The target is a YbaB/EbfC family DNA-binding protein from Streptomyces, possibly a single domain of it: MVQLEQAREQAHRTQQALAEVSATATSRDRMVSATVDAQGAVTGLKFHSTRYRSMAAAELSAALLDTIRQAQDEATAQVSQLLQPVMPGGLDLGDALGGRGDLSEMLDAFTHGSLPGQRG

The starting design is an 83-residue minibinder: SREELIARAEELVQEIIDLLFEFVDEGGGEIVNQEALQVFLRVSPVYERVLENDDIDEEELAREIERAEAAVERFKRRRRARQ

The two are predicted to dock like this:
Amino acid sequence: MVQLEQAREQAHRTQQALAEVSATATSRDRMVSATVDAQGAVTGLKFHSTRYRSMAAAELSAALLDTIRQAQDEATAQVSQLLQPVMPGGLDLGDALGGRGDLSEMLDAFTHGSLPGQRG
Amino acid sequence: SREELIARAEELVQEIIDLLFEFVDEGGGEIVNQEALQVFLRVSPVYERVLENDDIDEEELAREIERAEAAVERFKRRRRARQ
């Protein structure tokens, strides 16, 4: 009984900490910052100058995507650190997750016990 | 053809970048529309794949581009209906 209650409290604390995950990355030229949540969803995108107005659309798209991916990598690291203590067997989640899209699907499977989403 | 796919993807990137600029907060430089961000996140990786992929399955990529085109058009229609 005590072990079960302690596990429930740990899971509750972990879920609360996951809800607070916010990772921000800034582009190399410091033009833009992206912020993401524990699922890797973009919650903020901010330009720090007007330089983007003079960029070709393809160049700007690449810079935005790269910055978003950097923020997602940071979020994955934060999530891995939060989940590591509660994972049985000492698995290294940082290596297992690997990518930005995997984070969202694995978190959904972990928290809800469902298979990663299907798109149709 | 690959050239046709590149041209379609370039047009999509131009369109979504123009749409994102409509939602930049003038006081803060922040993009404040989540739907526009989601459409951007769907479109930009497709263009990246068109440019970088040496072993592209053209039929699969054409389907991805078609879906991205539909997503942009759906967003534009919804935006017009709200105005």
């Amino acid at each position: 009984m005590v072990q079960l209650e302690q596990a429930r409290e740990q899971a509750h604390r972990t879920q609360q900490a996951l809800a607070e995950v916010s990772a921000t990355a800034t582009s190399r030229d410091r033009m833009v910052s992206a912020t993401v949540d524990a699922q890797g969803a973009v919650t903020g995108l901010k330009f720090h100058s007007t330089r983007y107005r003079s960029m070709a659309a393809a160049e700007l798209s690449a810079a935005l995507l790269d910055t978003i991916r950097q923020a997602q990598d940071e979020a994955t690291a934060q999530v891995s650190q939060l989940l590591q203590p509660v994972m049985p067997g000492g698995l290294d989640l940082g290596d297992a997750l690997g990518g930005r899209g995997d984070l969202s699907e694995m978190l959904d499977a972990f928290t809800h016990g469902s298979l990663p989403g299907q798109r149709g | 053809s690959r050239e046709e796919l590149i041209a379609r993807a370039e047009e999509l990137v131009q369109e979504i970048i123009d749409l994102l600029f409509e939602f930049v907060d003038e006081g803060g430089g922040e993009i404040v529309n989540q739907e526009a961000l989601q459409v951007f996140l769907r479109v930009s990786p497709v263009y990246e794949r068109v440019l970088e992929n040496d072993d592209i399955d053209e039929e699969e990529l054409a389907r991805e581009i078609e879906r991205a085109e539909a997503a942009v058009e759906r967003f534009k229609r919804r935006r017009r209906a709200r105005q």

The site combines a strand edge with a helical surface. The target's strand runs from Thr43 to Phe47, just after the loop residue Val42, and its helical part offers Tyr52, Ala57, Ala58, Leu60, Ser61, Leu64, Leu65, Ile68 and Arg69. The binder pairs a strand with that edge through the backbones of its Gly29 and Ile31, and lays its first and second helices against the mostly nonpolar surface alongside. All structures here are predicted, and every effect on binding is judged from those computed complexes, not measured.

Each mutant is made from the best design so far, called the template, and compared with it.

With Glu48 changed to Gln, the binder is predicted to underperform the template. Glu48, on the second helix, forms a salt bridge with the target's Arg69, whereas Gln only rests against the target's Ala62. The binder's Val13 also loses touch with the target's Ala57. Since Gln is nearly the same size as Glu, the missing charge is the likely cause.

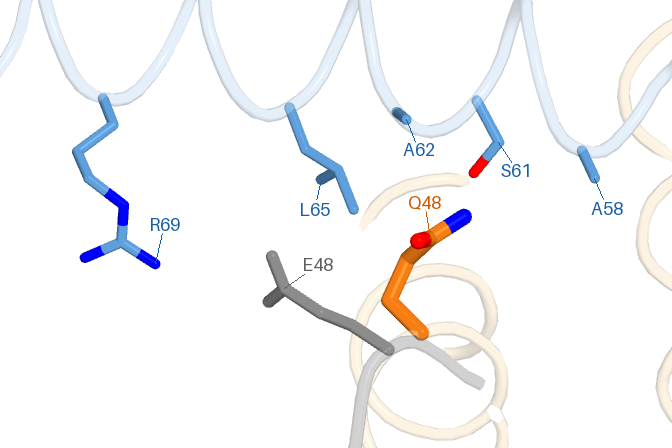
Glu48 to Gln near the target's Ala62, Leu65 and Arg69, with the old side chain gray, the new one orange and target residues blue. Dashes in these pictures mark polar contacts in a single prediction; the text counts only contacts that most of the models share.

Combining Val24 to Ile with Glu48 to Met probably impairs binding. In the loop after the first helix, Ile24 keeps Val's contact with the target's Phe47 and adds its Tyr52. Met48 lies along the target's Ser61, Ala62 and Leu65 but cannot form the salt bridge, and the binder's Val13 and Gln14 both leave the target's Ala57. Neither mutation is isolated, though the result fits the idea that nonpolar packing does not replace the charge at 48.

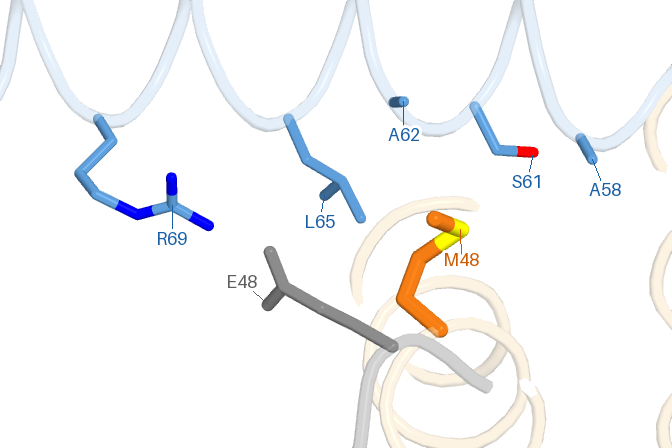
Glu48 to Met beside the target's Ser61, Ala62, Leu65 and Arg69.

Leu20 to Val renders the binder far less potent in the prediction. Leu20, on the first helix, only grazes the target's Leu64, yet the mutant has no reliable docked position. So faint a contact hardly explains this. Val is shorter and less suited to a helix, so it may disturb the binder's own packing.

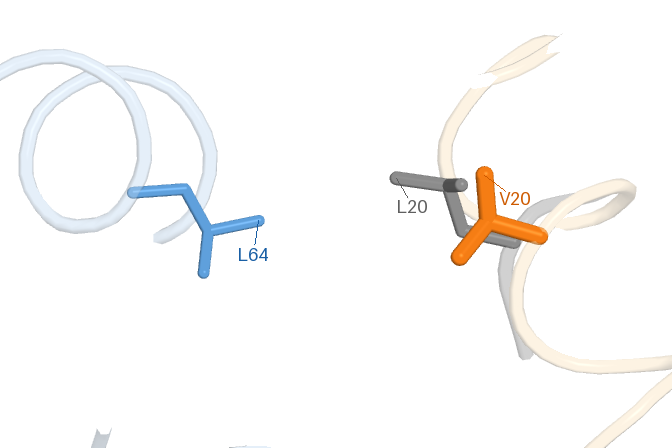
Leu20 to Val near the target's Leu64, with the mutant laid onto the template's pose.

Carrying Gln14 to Ile, the modelled complex appears less stable than the template's. Both side chains reach from the first helix to the target's Ala57. The binder's Phe21 gains the target's Phe47, but its Val13 and Phe40 lose the target's Ala57 and Ser61, respectively. A side chain that branches next to the backbone may fit less easily here than flexible Gln.

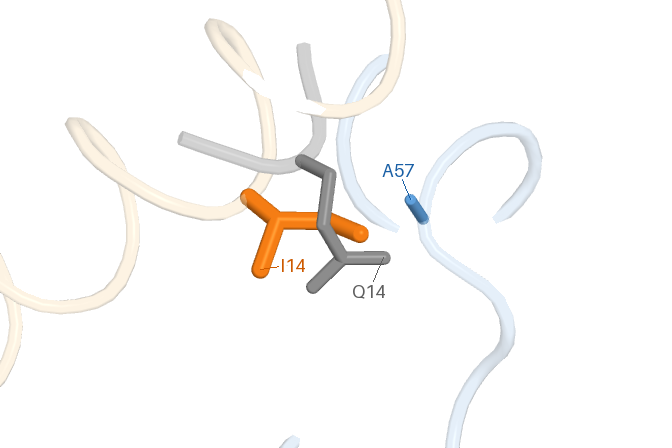
Gln14 to Ile beside the target's Ala57.

The predicted effect of Gln14 to Pro is to reduce binding sharply. Where Gln rests on the target's Ala57, the mutant cannot be placed against the target with confidence. Pro lacks the backbone NH for a helical hydrogen bond, so it plausibly distorts the helix that presents the binder's Val13, Ile17 and Phe21.

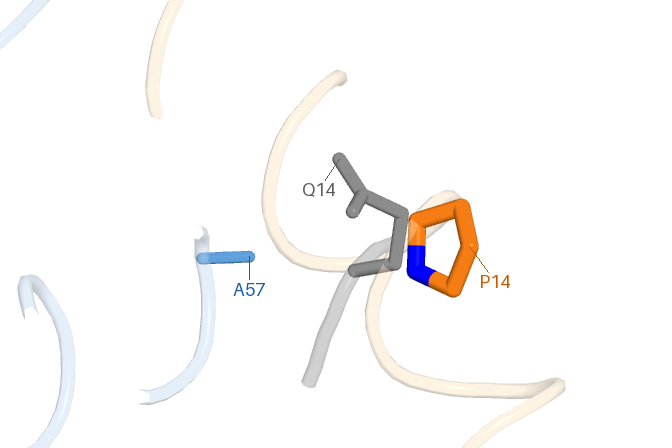
Gln14 to Pro near the target's Ala57, with the mutant laid onto the template's pose.

For Val24 to Leu, predicted binding goes up. Val touches only the target's Phe47, while the longer Leu reaches both Phe47 and Tyr52. The binder's Phe40 gains the target's Ile68, although its Ile31 slips off the target's Phe47. Better nonpolar cover of the aromatic rings is the likely benefit. Ile24 reaches the same rings, but its value is unknown because it comes paired with Met48. The Leu24 mutant becomes the template.

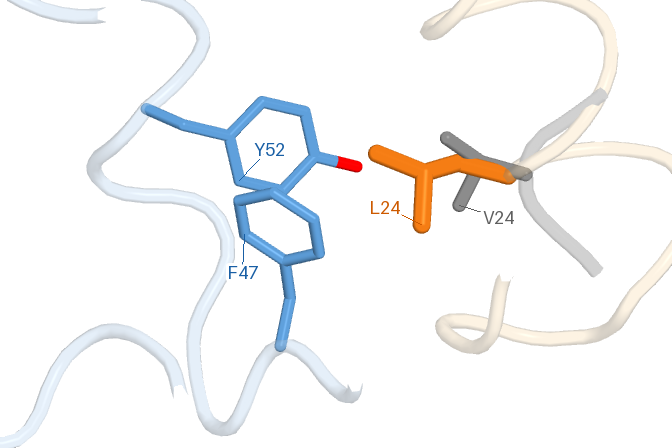
Val24 to Leu beside the target's Phe47 and Tyr52.

With Glu30 changed to Val and Pro45 to Glu, the binder is expected to outperform the template. Val30, on the binder's strand, lies against the target's Lys46 as Glu does, and Glu45 takes over Pro's contact with the target's Leu65. The binder's Phe21 and Ile31 now both meet the target's Phe47, and the backbone of its Gly28 hydrogen-bonds to the target's Lys46. Its Ile31 and Leu41 give up packing on the target's Leu45 and Val42, respectively.

Val favors strands, and removing Pro should make the second helix more regular, so either mutation could be responsible. Both join Leu24 in the template.

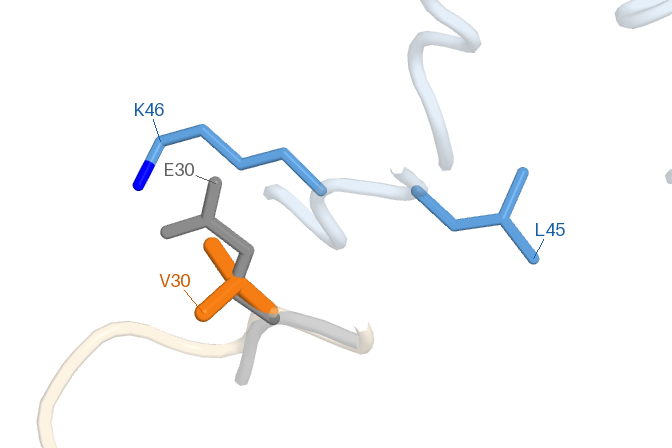
Glu30 to Val beside the target's Leu45 and Lys46.

Leu20 to Val together with Phe21 to Leu probably weakens binding. Leu20 brushes the target's Leu45 and Leu64, while Val makes no lasting contact. Phe21, on the first helix, spans the target's Phe47, Tyr52 and Leu60, while Leu keeps only Tyr52. The binder's Gly28 hydrogen bond and Ile31 packing are also lost.

The binder's Asp25 gains a salt bridge to the target's Arg53, and its Ser44 a hydrogen bond to the target's Ser61, but these apparently do not compensate. The drop is milder than with Val20 alone in the starting design, so that mutation's cost seems to depend on context.

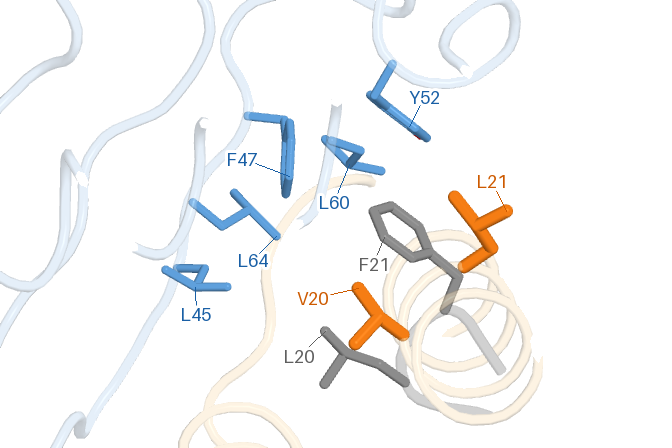
Phe21 to Leu and Leu20 to Val near the target's Leu45, Phe47, Tyr52, Leu60 and Leu64.

Ile31 to Val with Leu41 to Val leaves the binder's predicted potency about the same. Val31 keeps the backbone hydrogen bond to the target's Leu45 but no longer reaches its Phe47. On the second helix, Val41 trades Leu's packing on the target's Ile68 for glancing contacts with its Val42, Leu65 and Ile68. The binder also loses the contacts from Phe21 to the target's Phe47, Gly28 to its Lys46 and Glu48 to its Leu65, while the Asp25 and Ser44 polar contacts appear again. The tie is hard to explain from these losses, and the template stays.

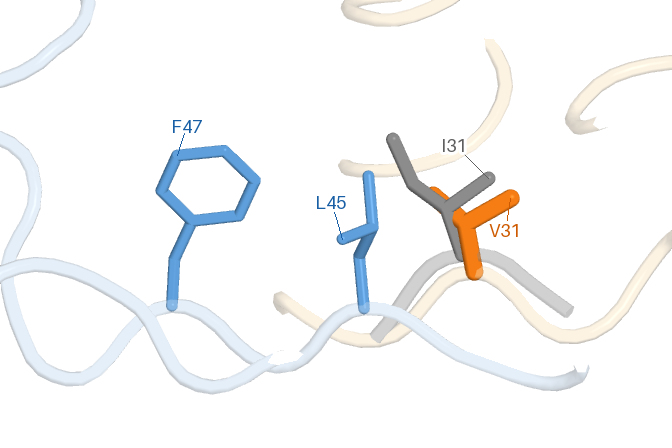
Ile31 to Val, from the mutant that also has Val41, beside the target's Leu45 and Phe47.

Carrying Ile31 to Val alone, the computed complex appears far less stable than the template's. Val31 now holds neither the backbone bond to the target's Leu45 nor the packing on its Phe47. The binder's Gly28 bond goes too, though its Ser44 bonds to the target's Ser61. Ile's extra carbon may help seat the strand, but the contacts do not show why Val is tolerated alongside Val41.

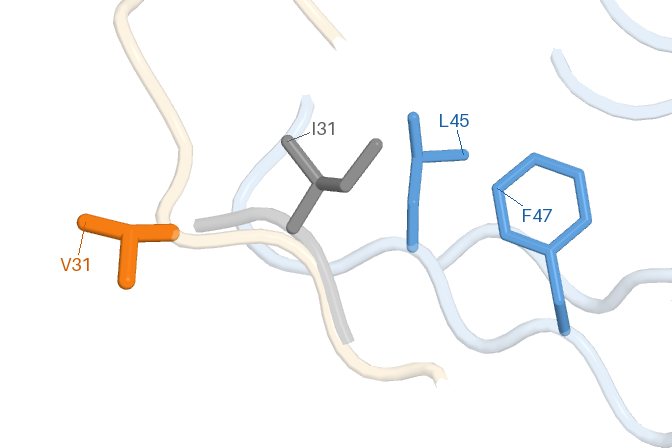
Ile31 to Val as a single mutation, near the target's Leu45 and Phe47.

Gln14 to Met with Gly28 to Gln leaves predicted binding essentially as it was. Met14 rests on the target's Ala57 just as Gln does, and Gln28 preserves the loop's hydrogen bond to the target's Lys46, which needs only backbone. Unlike Ile and Pro, Met is flexible and comfortable in a helix, which may be what position 14 requires. Neither mutation is kept.

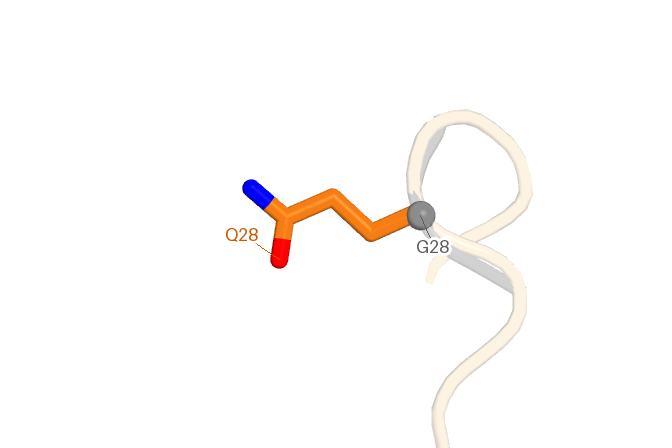
Gly28 to Gln, with no target residue close enough to be drawn.

For Ile6 to Val, expected binding goes down. Neither side chain, early in the first helix, has a steady contact with the target. Even so, the binder's Phe21 and Ile31 leave the target's Phe47 and its Gly28 bond is lost, while the Asp25 and Ser44 polar contacts form. The effect is presumably indirect, perhaps through looser packing within the binder.

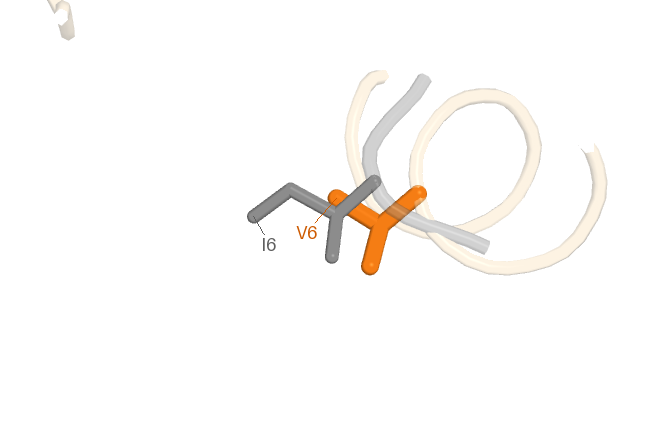
Ile6 to Val, with no target residue near enough to be shown.

With Ile31 changed to Val and Ser44 to Gly, the binder is predicted to fall short of the template. Val31 keeps its backbone bond but misses the target's Phe47. Ser44, on the second helix, packs against the target's Leu65, while Gly only skims its Ser61 and Leu65. The binder's Asp25 salt bridge forms, but its Gly28 bond goes, its Phe21 leaves the target's Phe47 and its Phe40 leaves the target's Ile68. Gly can loosen a helix, yet it cannot be singled out, since Val31 alone fares worse still.

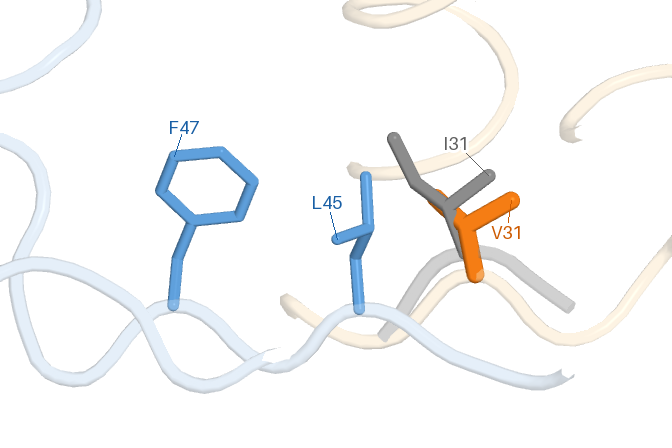
Ile31 to Val, from the mutant that also has Gly44, beside the target's Leu45 and Phe47.

Leu41 to Val with Asp55 to Arg probably makes little difference to binding. Val41 again swaps packing on the target's Ile68 for light contact with its Val42, Leu65 and Ile68. Loop position 55 has no steady target contact with either charge. The binder's Ser44 bonds to the target's Ser61, and its Glu48 loses the target's Leu65. Position 41 seems to tolerate a smaller nonpolar residue, but the template is unchanged.

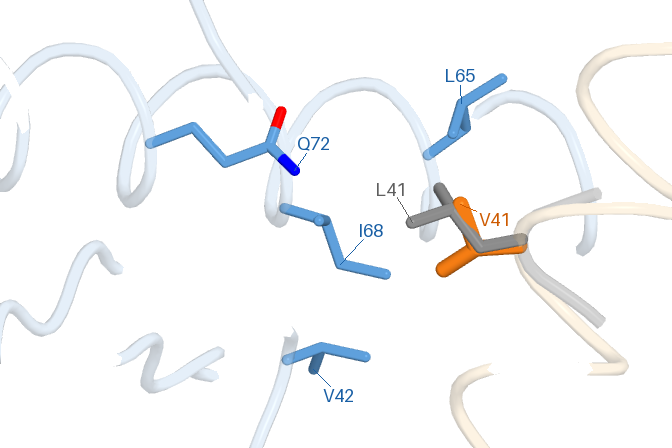
Leu41 to Val beside the target's Val42, Leu65, Ile68 and Gln72.

Phe21 to His makes the binder much less potent in the model. Of Phe's target partners, Phe47, Tyr52 and Leu60, His retains only Tyr52. The binder's Gly28 bond and its Phe40 contact with the target's Ile68 also go, while the Asp25 salt bridge appears. A smaller, polar ring probably suits this greasy patch poorly. Leu21 loses the same partners, so size likely matters as well as polarity.

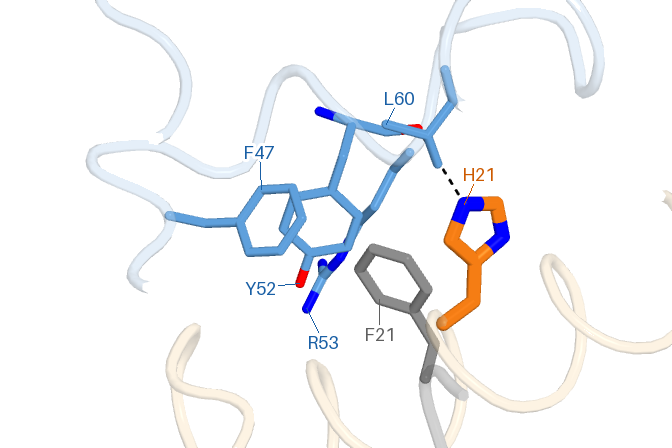
Phe21 to His near the target's Phe47, Tyr52, Arg53 and Leu60.

Carrying Tyr47 to Ala, the predicted complex looks less stable than the template's. The binder's Tyr47 reaches from the second helix to the target's Ala58, a gap Ala does not bridge. The binder's Phe21 and Ile31 also leave the target's Phe47, and its Gly28 bond gives way as the Asp25 and Ser44 polar contacts form. The large ring may both cover Ala58 and brace the binder.

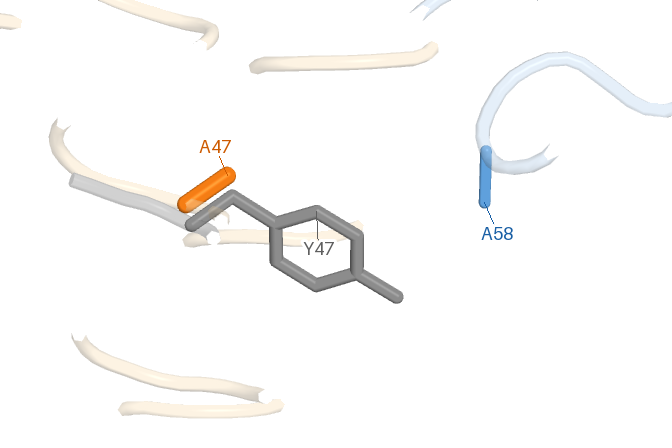
The binder's Tyr47 to Ala near the target's Ala58.

The best design overall carries Val24 to Leu, Glu30 to Val and Pro45 to Glu. It is predicted to bind far better than the starting design, with a confidently modelled interface: SREELIARAEELVQEIIDLLFEFLDEGGGVIVNQEALQVFLRVSEVYERVLENDDIDEEELAREIERAEAAVERFKRRRRARQ

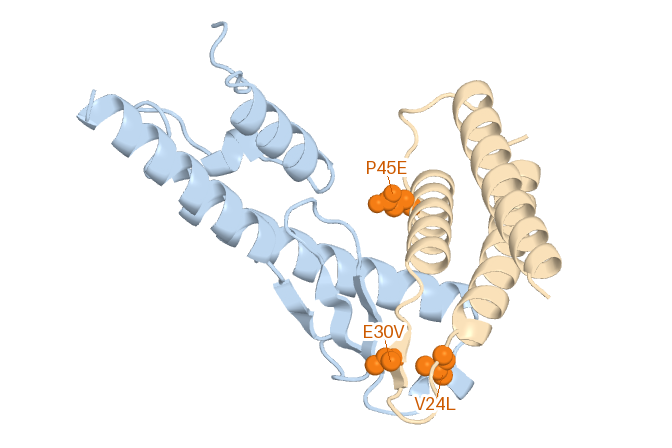
The whole final complex, with the target pale blue, the binder pale orange and the side chains that differ from the start as orange spheres.

For this target, the predictions favor a paired strand backed by nonpolar packing. The binder's Gly29 and Ile31 supply backbone bonds to the target's Phe47 and Leu45. Around the target's Phe47, Tyr52 and Leu60, the preferred binder residues are a large nonpolar ring at 21, Leu at 24 and Ile at 31. Val30 and Glu45 are favored as a pair.

Along the target's helical surface, the binder's Val13, Ile17, Leu37 and Phe40 provide packing, though none is tested by mutation. The models prefer a flexible, helix-friendly side chain at binder position 14, a bulky one such as Tyr at 47, and an acid at 48 facing the target's Arg69. Binder positions 28, 41 and 55 look more permissive, although they are varied only in pairs of mutations.

The predictions argue against Pro or Ile at 14, a smaller or polar residue at 21, and trimming Ile6, Leu20 or Ile31 to Val, even where direct contact is faint or absent. New polar contacts from the binder's Asp25 and Ser44 never accompany a predicted gain, so they look like poor substitutes for close packing around the target's Phe47.